# Designing a minibinder against a DUF917 family protein

The target is a DUF917 family protein, possibly just one domain of it. Its binding site is a largely hydrophobic surface of helices, with a few loop residues and charged side chains.

Target sequence: MKKLSIQDLRDTVVGATLLGSGGGGSPDNGMKLVDEIAKIKKEVNLADPNEVPDTEYVAMVAGMGSPAALKEKGFGPEGIYAFEGLQKVYGWIGVNFKLVMPCETGGFNTITPIYVAAVKGLDVVDADGTGGRAVPELGTTLYYLYGIPTSPIVLADRNGNLVVGWTKDPMDAPLAEEIGRYVVTAFGMLAGLGTWVATGNQVKSCLEPGVVWKSREVGRAIREAKVKGKDLVAEVVTVLKGY

Starting binder, 69 residues: MTKKEKLEKFGDELIEKAKNSKDKEEVEKLIKEFEEFLKENGIDEYSFDALGVIARFVDIILEIEKYYN

Computed backbone of the complex, before any changes:
Amino acid sequence: MKKLSIQDLRDTVVGATLLGSGGGGSPDNGMKLVDEIAKIKKEVNLADPNEVPDTEYVAMVAGMGSPAALKEKGFGPEGIYAFEGLQKVYGWIGVNFKLVMPCETGGFNTITPIYVAAVKGLDVVDADGTGGRAVPELGTTLYYLYGIPTSPIVLADRNGNLVVGWTKDPMDAPLAEEIGRYVVTAFGMLAGLGTWVATGNQVKSCLEPGVVWKSREVGRAIREAKVKGKDLVAEVVTVLKGY
Amino acid sequence: MTKKEKLEKFGDELIEKAKNSKDKEEVEKLIKEFEEFLKENGIDEYSFDALGVIARFVDIILEIEKYYN
């Protein structure tokens, strides 16, 4: 299992910002989450999809809300509370989550599950359902394409208020997204999100591998280009050609 | 306009020109124009706003190298 140092996490924020083309939330808030991780851990474990047992459950966690609310309030325990809500539901069927994964590539949301992992003592699975991109709509993801349901959808605010929802058709991602937007509005335009629980088999067969590590490699290349005075675009292109 | 707004506007103009090019060398010239703009306006090339534009140039270069080299 790979290990992500604090510097690796800073590189990941930078690389994920480039790869997400500015989507996936504020990288300044991603860096603030890395600072919080640094207070409690020296490193976080990153599992390749092939290291995940086929029957193991993986929770997806993210932050959801407006850029203005994220900038004004920062992101605190919302992701922790969303994970705990999802764990509460899955605890009823005997599932104890050991693994989390990101929803999308971006300066903030690539880090969000890593922060939850650091706080909760979990490992991060190196995959997402967006193919290493920021998500514009829930219905355009690999989760939707491969039949991984959005129900239960869990939303939590910083005060620990929790909404857990099911749509009648658990594949109705547009409806889940619409309900989620109203919940986020009620929570002051910022919430933690938990959904898209996948098995290790689904992660390996349906999702895009290596997205966190790729972000780290791009971020490292950017940092080294700055330090060594190299051509930034050329160095990033060289790294990305290897993928 | 703020520095961010100037950056986004100028970046969009250069990216539009780069999208219409099939010549890697022409795109590299546009990247140098962008870098000069950053220097002239005191904008850090490694800032997140500048990296957003750099990312779009990187995508164009990769597309050209895939289909025309």

All structures and binding outcomes here are computed, not measured in the lab. Each candidate is made from, and compared with, the best design so far, and its replacements carry forward only where stated. Residues belong to the binder unless identified as the target's.

## The hydrophobic face

I wonder, how does Phe48Leu affect recognition of the target?

Result: Predicted recognition suffers greatly. Phe48, on binder helix 3, lies against target Val14, Thr17, Pro27 and Met31, whereas leucine reaches only Thr17 and Pro27 of that group. The smaller side chain probably underfills a pocket suited to an aromatic ring.

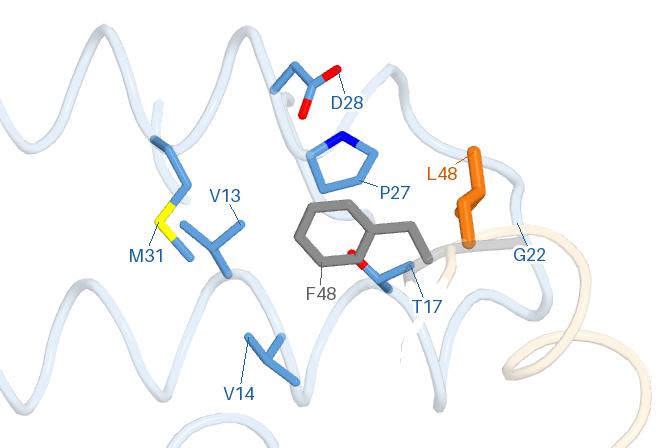
Phe48Leu, with the old side chain in gray, the new in orange, and target residues including Val14, Thr17, Pro27 and Met31 in blue. The close-ups each come from a single predicted structure, whose polar contacts are dashed; the discussion ignores those that don't recur across predictions.

What does Ile31Met/Ile54Tyr do to the strength of the complex?

Result: It is predicted to weaken it. Position 31, on helix 2, still meets target Val233, and position 54, on helix 3, still meets target Leu232 and Val233. These aliphatic partners may prefer compact side chains, but the contacts offer no clear explanation.

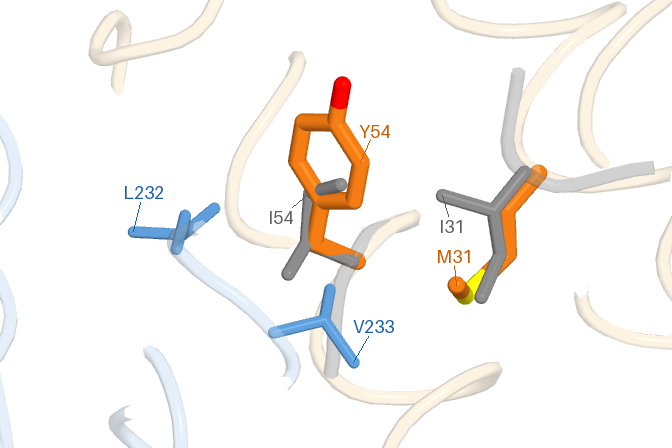
Ile31Met/Ile54Tyr beside target Leu232 and Val233.

How would you characterise the impact of Ala55Ser/Leu62Gln on the bound state?

Result: The modelled bound state is destabilised. On helix 3, Ser55 adds a hydrogen bond to the backbone of target Leu18, and Gln62 stays against target Leu240. Both put polar groups beside leucines, which may cost more than the bond repays.

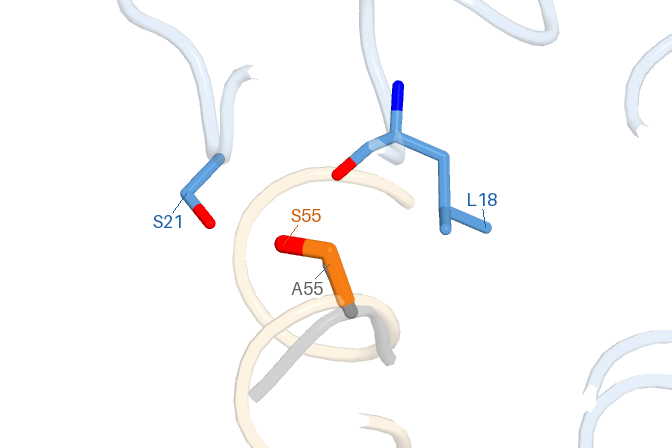
Ala55Ser beside target Leu18 and Ser21.

## The loop and its flanking helices

With Tyr46Asp, would you expect a stronger or weaker binder?

Result: Neither; predicted binding is comparable. Tyr46, in the loop before helix 3, rests on target Ile222, Lys226 and Leu232. Aspartate keeps only the lysine contact but forms a salt bridge there, which may offset the lost packing.

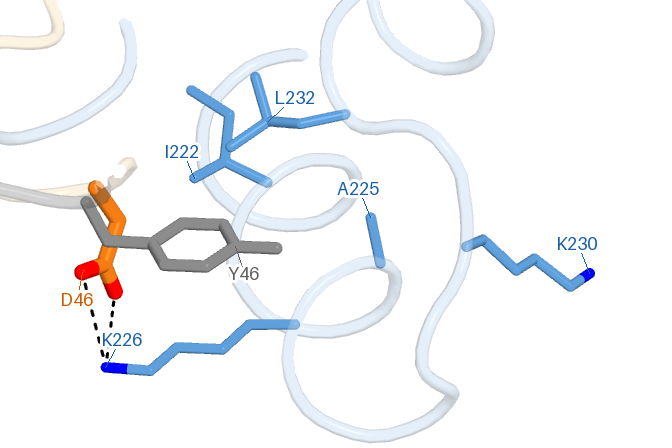
Tyr46Asp among target Ile222, Lys226 and Leu232.

Is binding diminished in the Asp59Trp/Glu65Asp candidate?

Result: No, it is predicted to stay about level. On helix 3, Asp59 only grazes target Ser21, while tryptophan hydrogen-bonds to it and touches target Leu19. The shorter Asp65 preserves the salt bridge to target Lys241. The added contacts bring no evident net gain.

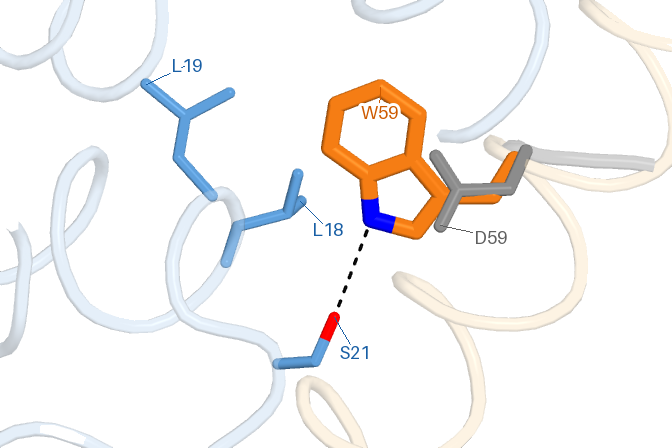
Asp59Trp near target Leu18, Leu19 and Ser21.

Could you help me understand how Ile31Val/Gly52Met affects recognition?

Result: Predicted recognition improves, and both replacements carry forward. Val31 retains the contact with target Val233. Gly52, on helix 3, has no steady partner, but methionine reaches target Thr17 and Gly22. Filling that space plausibly helps, although neither replacement is tested alone.

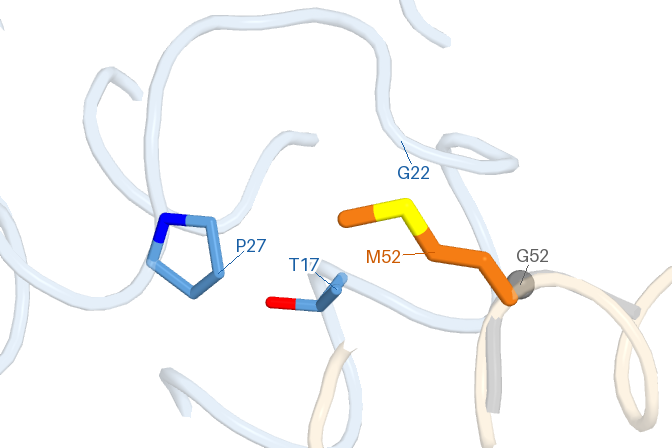
Gly52Met beside target Thr17, Gly22 and Pro27.

What does Glu25Gln/Glu35Lys do to the strength of the complex?

Result: It strengthens the modelled complex, and both helix 2 replacements are kept. Position 25 has no lasting target contact either way. Glu35 sits near the like-charged target Asp231, and lysine turns that repulsion into a salt bridge, a likely contribution that this pair cannot isolate.

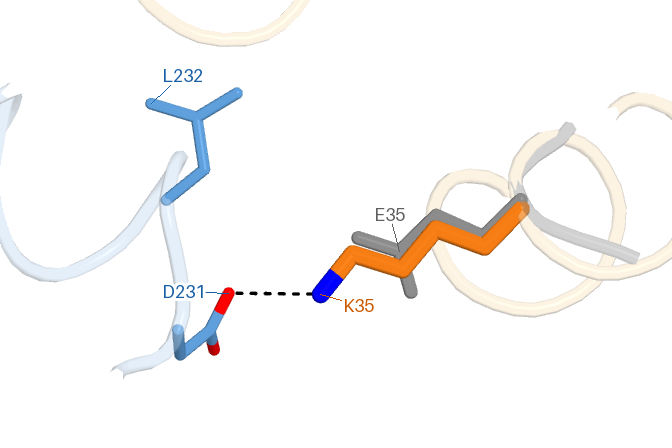
Glu35Lys near target Asp231 and Leu232.

How would you describe the impact of Ile61Pro on the bound state?

Result: It is predicted to be severely destabilised. Ile61 touches target Val237, but with proline the binder cannot be placed reliably. Proline lacks the backbone hydrogen needed for helical bonding and probably disrupts helix 3.

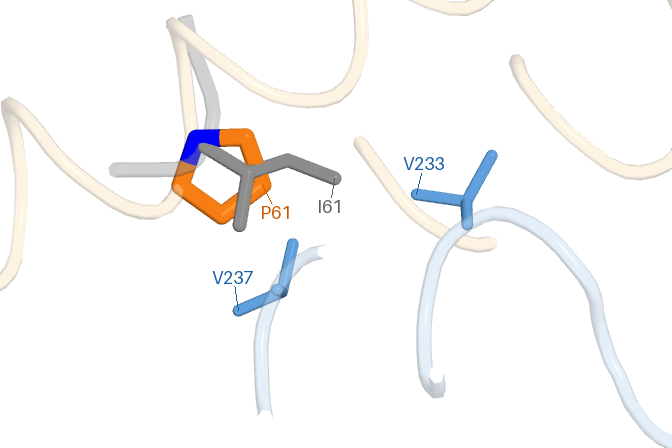
Ile61Pro with target Val233 and Val237.

If Lys35Ile/Tyr46Phe were made, would the binder be stronger or weaker?

Result: Much weaker, by prediction. Ile35 gives up the salt bridge to target Asp231. Phe46 keeps the ring's packing but lacks the hydroxyl, and the hydrogen bond that Tyr46 now makes to the backbone of target Lys226 disappears. Either polar loss could matter.

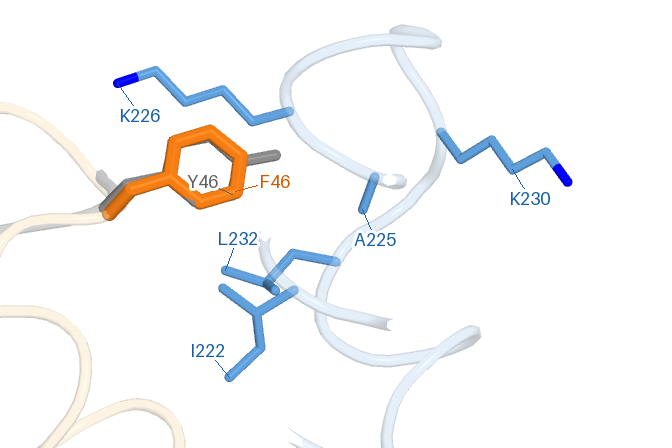
Tyr46Phe among target Ile222, Ala225, Lys226 and Leu232.

Is binding diminished with Tyr46Ser/Leu62Ile?

Result: Yes, predicted binding falls sharply. Ser46 only brushes target Ile222, Lys226 and Leu232 and loses the backbone hydrogen bond, while Ile62 still meets target Leu240. The missing ring is a plausible cause, and a new salt bridge from Asp44 to target Lys226 does not rescue the pair.

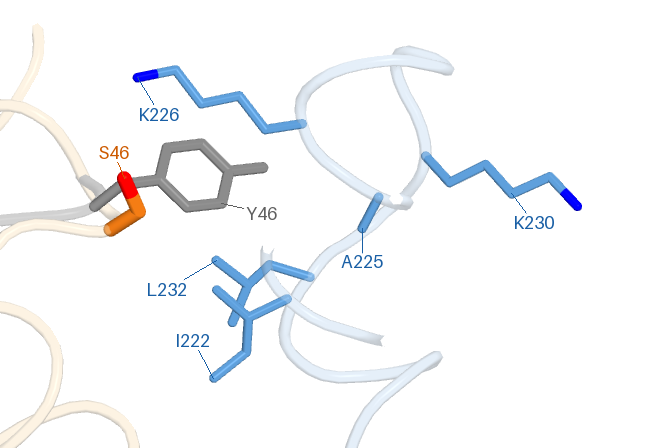
Tyr46Ser among target Ile222, Lys226 and Leu232.

## Along helix 3, and out to helix 1

I wonder, what effect does Ala55Gly have on recognition?

Result: Computed recognition improves, and Gly55 joins the best design so far. Alanine presses on target Leu18, whereas glycine only skims target Leu18 and Ser21. Elsewhere, Phe48 gains target Met31 and Leu51 gains target Ile222, though Val58 loses target Val233. Removing the methyl may let helix 3 settle more favorably, consistent with the poorer showing of the candidate carrying the larger serine.

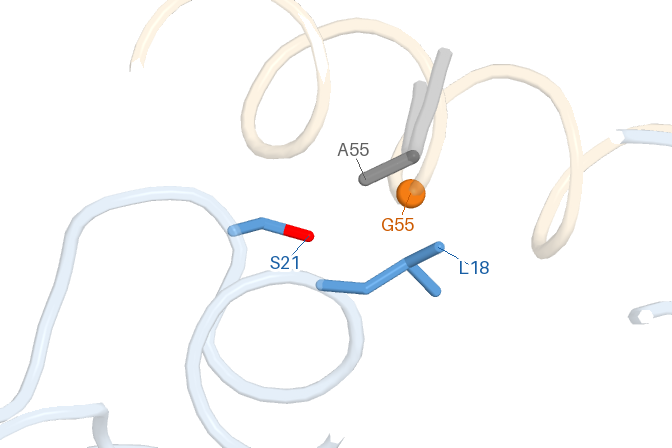
Ala55Gly beside target Leu18 and Ser21.

What does Asp59Tyr do to the strength of the complex?

Result: Nothing notable is predicted. Asp59 now forms a salt bridge with target Arg133. Tyrosine instead lies against that arginine and target Leu19, hydrogen-bonding to the leucine's backbone, in an apparently even trade.

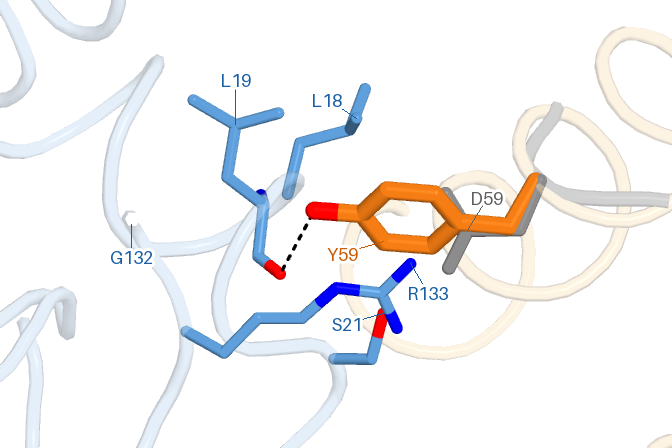
Asp59Tyr near target Leu19, Ser21 and Arg133.

How would you characterise the impact of Phe48Trp/Asp59Glu on the bound state?

Result: The modelled bound state is essentially unaltered. Trp48 keeps most of the pocket contacts, losing target Val13 but hydrogen-bonding to target Asp28. Glu59 maintains the salt bridge to target Arg133. Conserving both ring and charge probably explains the tolerance.

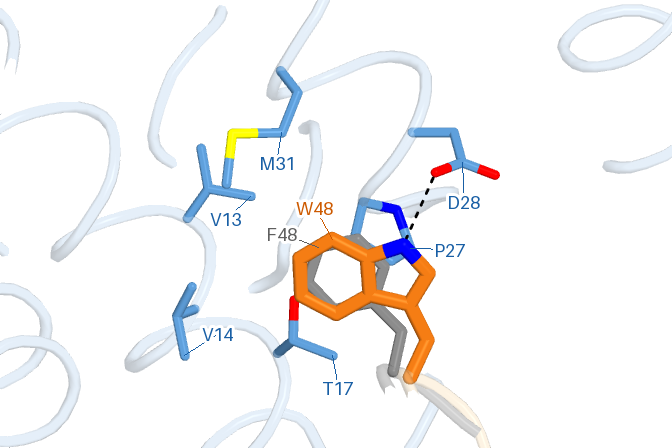
Phe48Trp among target Val14, Thr17, Pro27, Asp28 and Met31.

Would Lys9Ala make a stronger or weaker binder?

Result: Neither; expected binding is much as before. Position 9 lies on helix 1, where neither side chain steadily contacts the target.

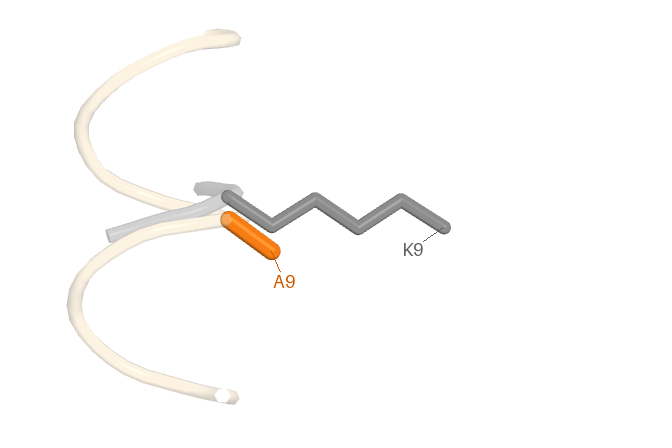
Lys9Ala, with no target residue near enough to draw.

Is binding diminished in the Phe48Gln candidate?

Result: Yes, predicted binding is diminished. Phe48 now touches target Val13, Val14, Thr17, Pro27, Asp28 and Met31. Glutamine retains only the proline contact and a hydrogen bond to the aspartate, and Leu51 loses target Ile222. A polar bond seems a poor substitute for broad aromatic packing.

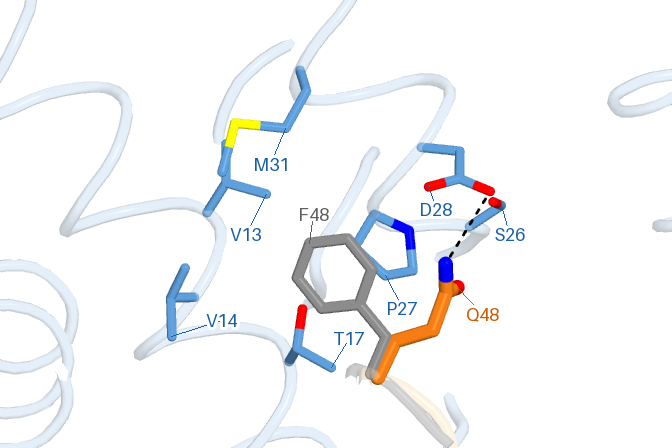
Phe48Gln among target Val14, Thr17, Pro27, Asp28 and Met31.

## Around target Asp231 and Leu232

Could you explain how Glu45Arg/Leu51Asp affects recognition?

Result: Predicted recognition suffers badly. Beforehand, Glu45 in the loop touches target Leu232, and Leu51 on helix 3 touches target Ile222. Afterwards, no dependable bound arrangement emerges. Burying aspartate against a hydrophobic surface could be responsible, as could reversing the loop residue's charge.

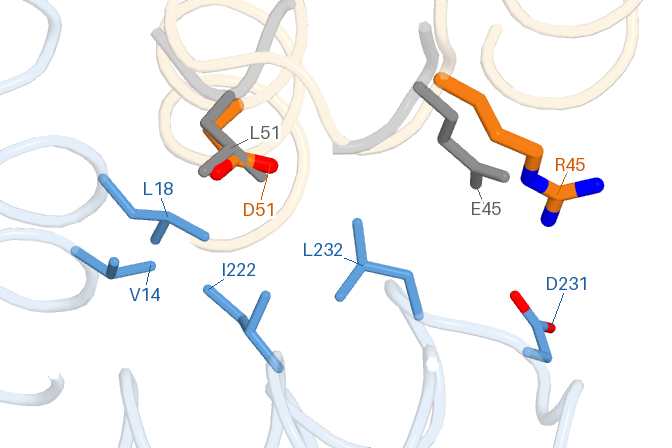
Glu45Arg/Leu51Asp with target Leu18, Ile222, Asp231 and Leu232.

What does Glu45Leu/Tyr46Met do to the strength of the complex?

Result: It greatly weakens the modelled complex. Leu45 still meets target Leu232, but Met46 and Ile54 both lose that residue, and the hydrogen bond to the backbone of target Lys226 goes too. Methionine may anchor the loop less well, though its effect cannot be separated from leucine's.

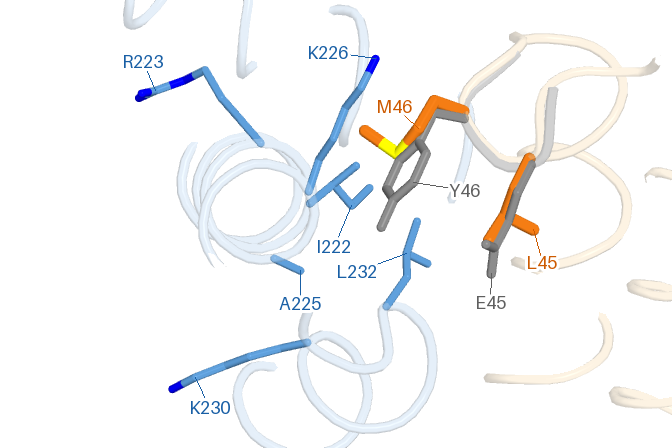
Glu45Leu/Tyr46Met beside target Ile222, Lys226 and Leu232.

How would you describe the impact of Lys35Tyr/Glu65Tyr on the bound state?

Result: Its predicted stability barely changes. Both salt bridges go, but Tyr35 hydrogen-bonds to target Asp231 and the backbone of target Val233, while Tyr65 rests against target Lys241. These contacts may compensate. Tyr46 also loses its backbone hydrogen bond, suggesting that this bond is not essential.

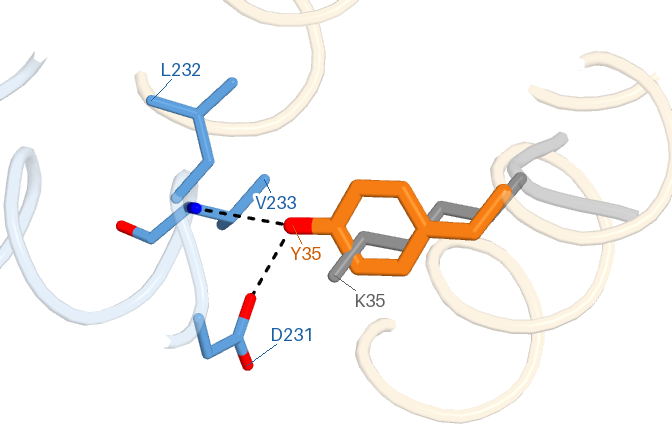
Lys35Tyr near target Asp231, Leu232 and Val233.

## The whole interface

The best design overall carries Glu25Gln/Ile31Val/Glu35Lys/Gly52Met/Ala55Gly. It is predicted to bind far better than the starting design, with a confidently modelled interface.

Final sequence: MTKKEKLEKFGDELIEKAKNSKDKQEVEKLVKEFKEFLKENGIDEYSFDALMVIGRFVDIILEIEKYYN

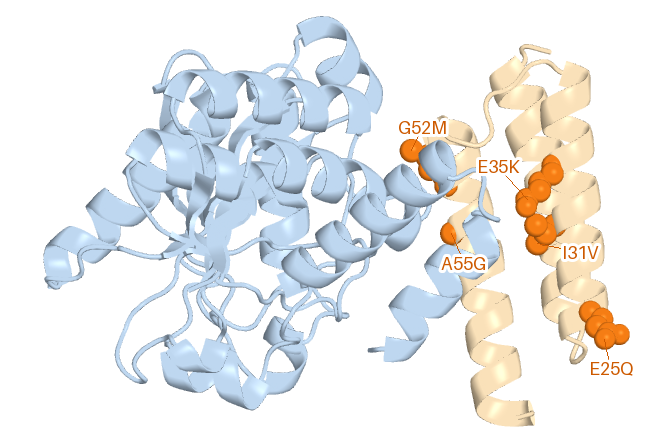
The final complex, with the target in pale blue, the binder in pale orange and side chains that differ from the start as orange spheres.

The predictions favor an aromatic residue at binder position 48, filling the pocket around target Val14, Thr17, Pro27 and Met31. Nearby, they favor glycine at 55 and, as part of a pair with Val31, methionine at 52. Leu51, Ile54, Val58, Ile61 and Leu62 supply an aliphatic face for target Ile222, Leu232, Val236, Val237 and Leu240. Tyrosine suits loop position 46, although aspartate paired with target Lys226 does about as well in the starting design.

At the edges, the predictions favor a partner for target Asp231 at position 35, either lysine or, in the combination tried, tyrosine. Positions 59 and 65, facing target Arg133 and Lys241, accept acidic or aromatic side chains. The changes to avoid are leucine or glutamine at 48 and proline at 61. On the less certain evidence of paired replacements, the predictions also disfavor polar or charged groups on the aliphatic face, and phenylalanine, serine or methionine at 46.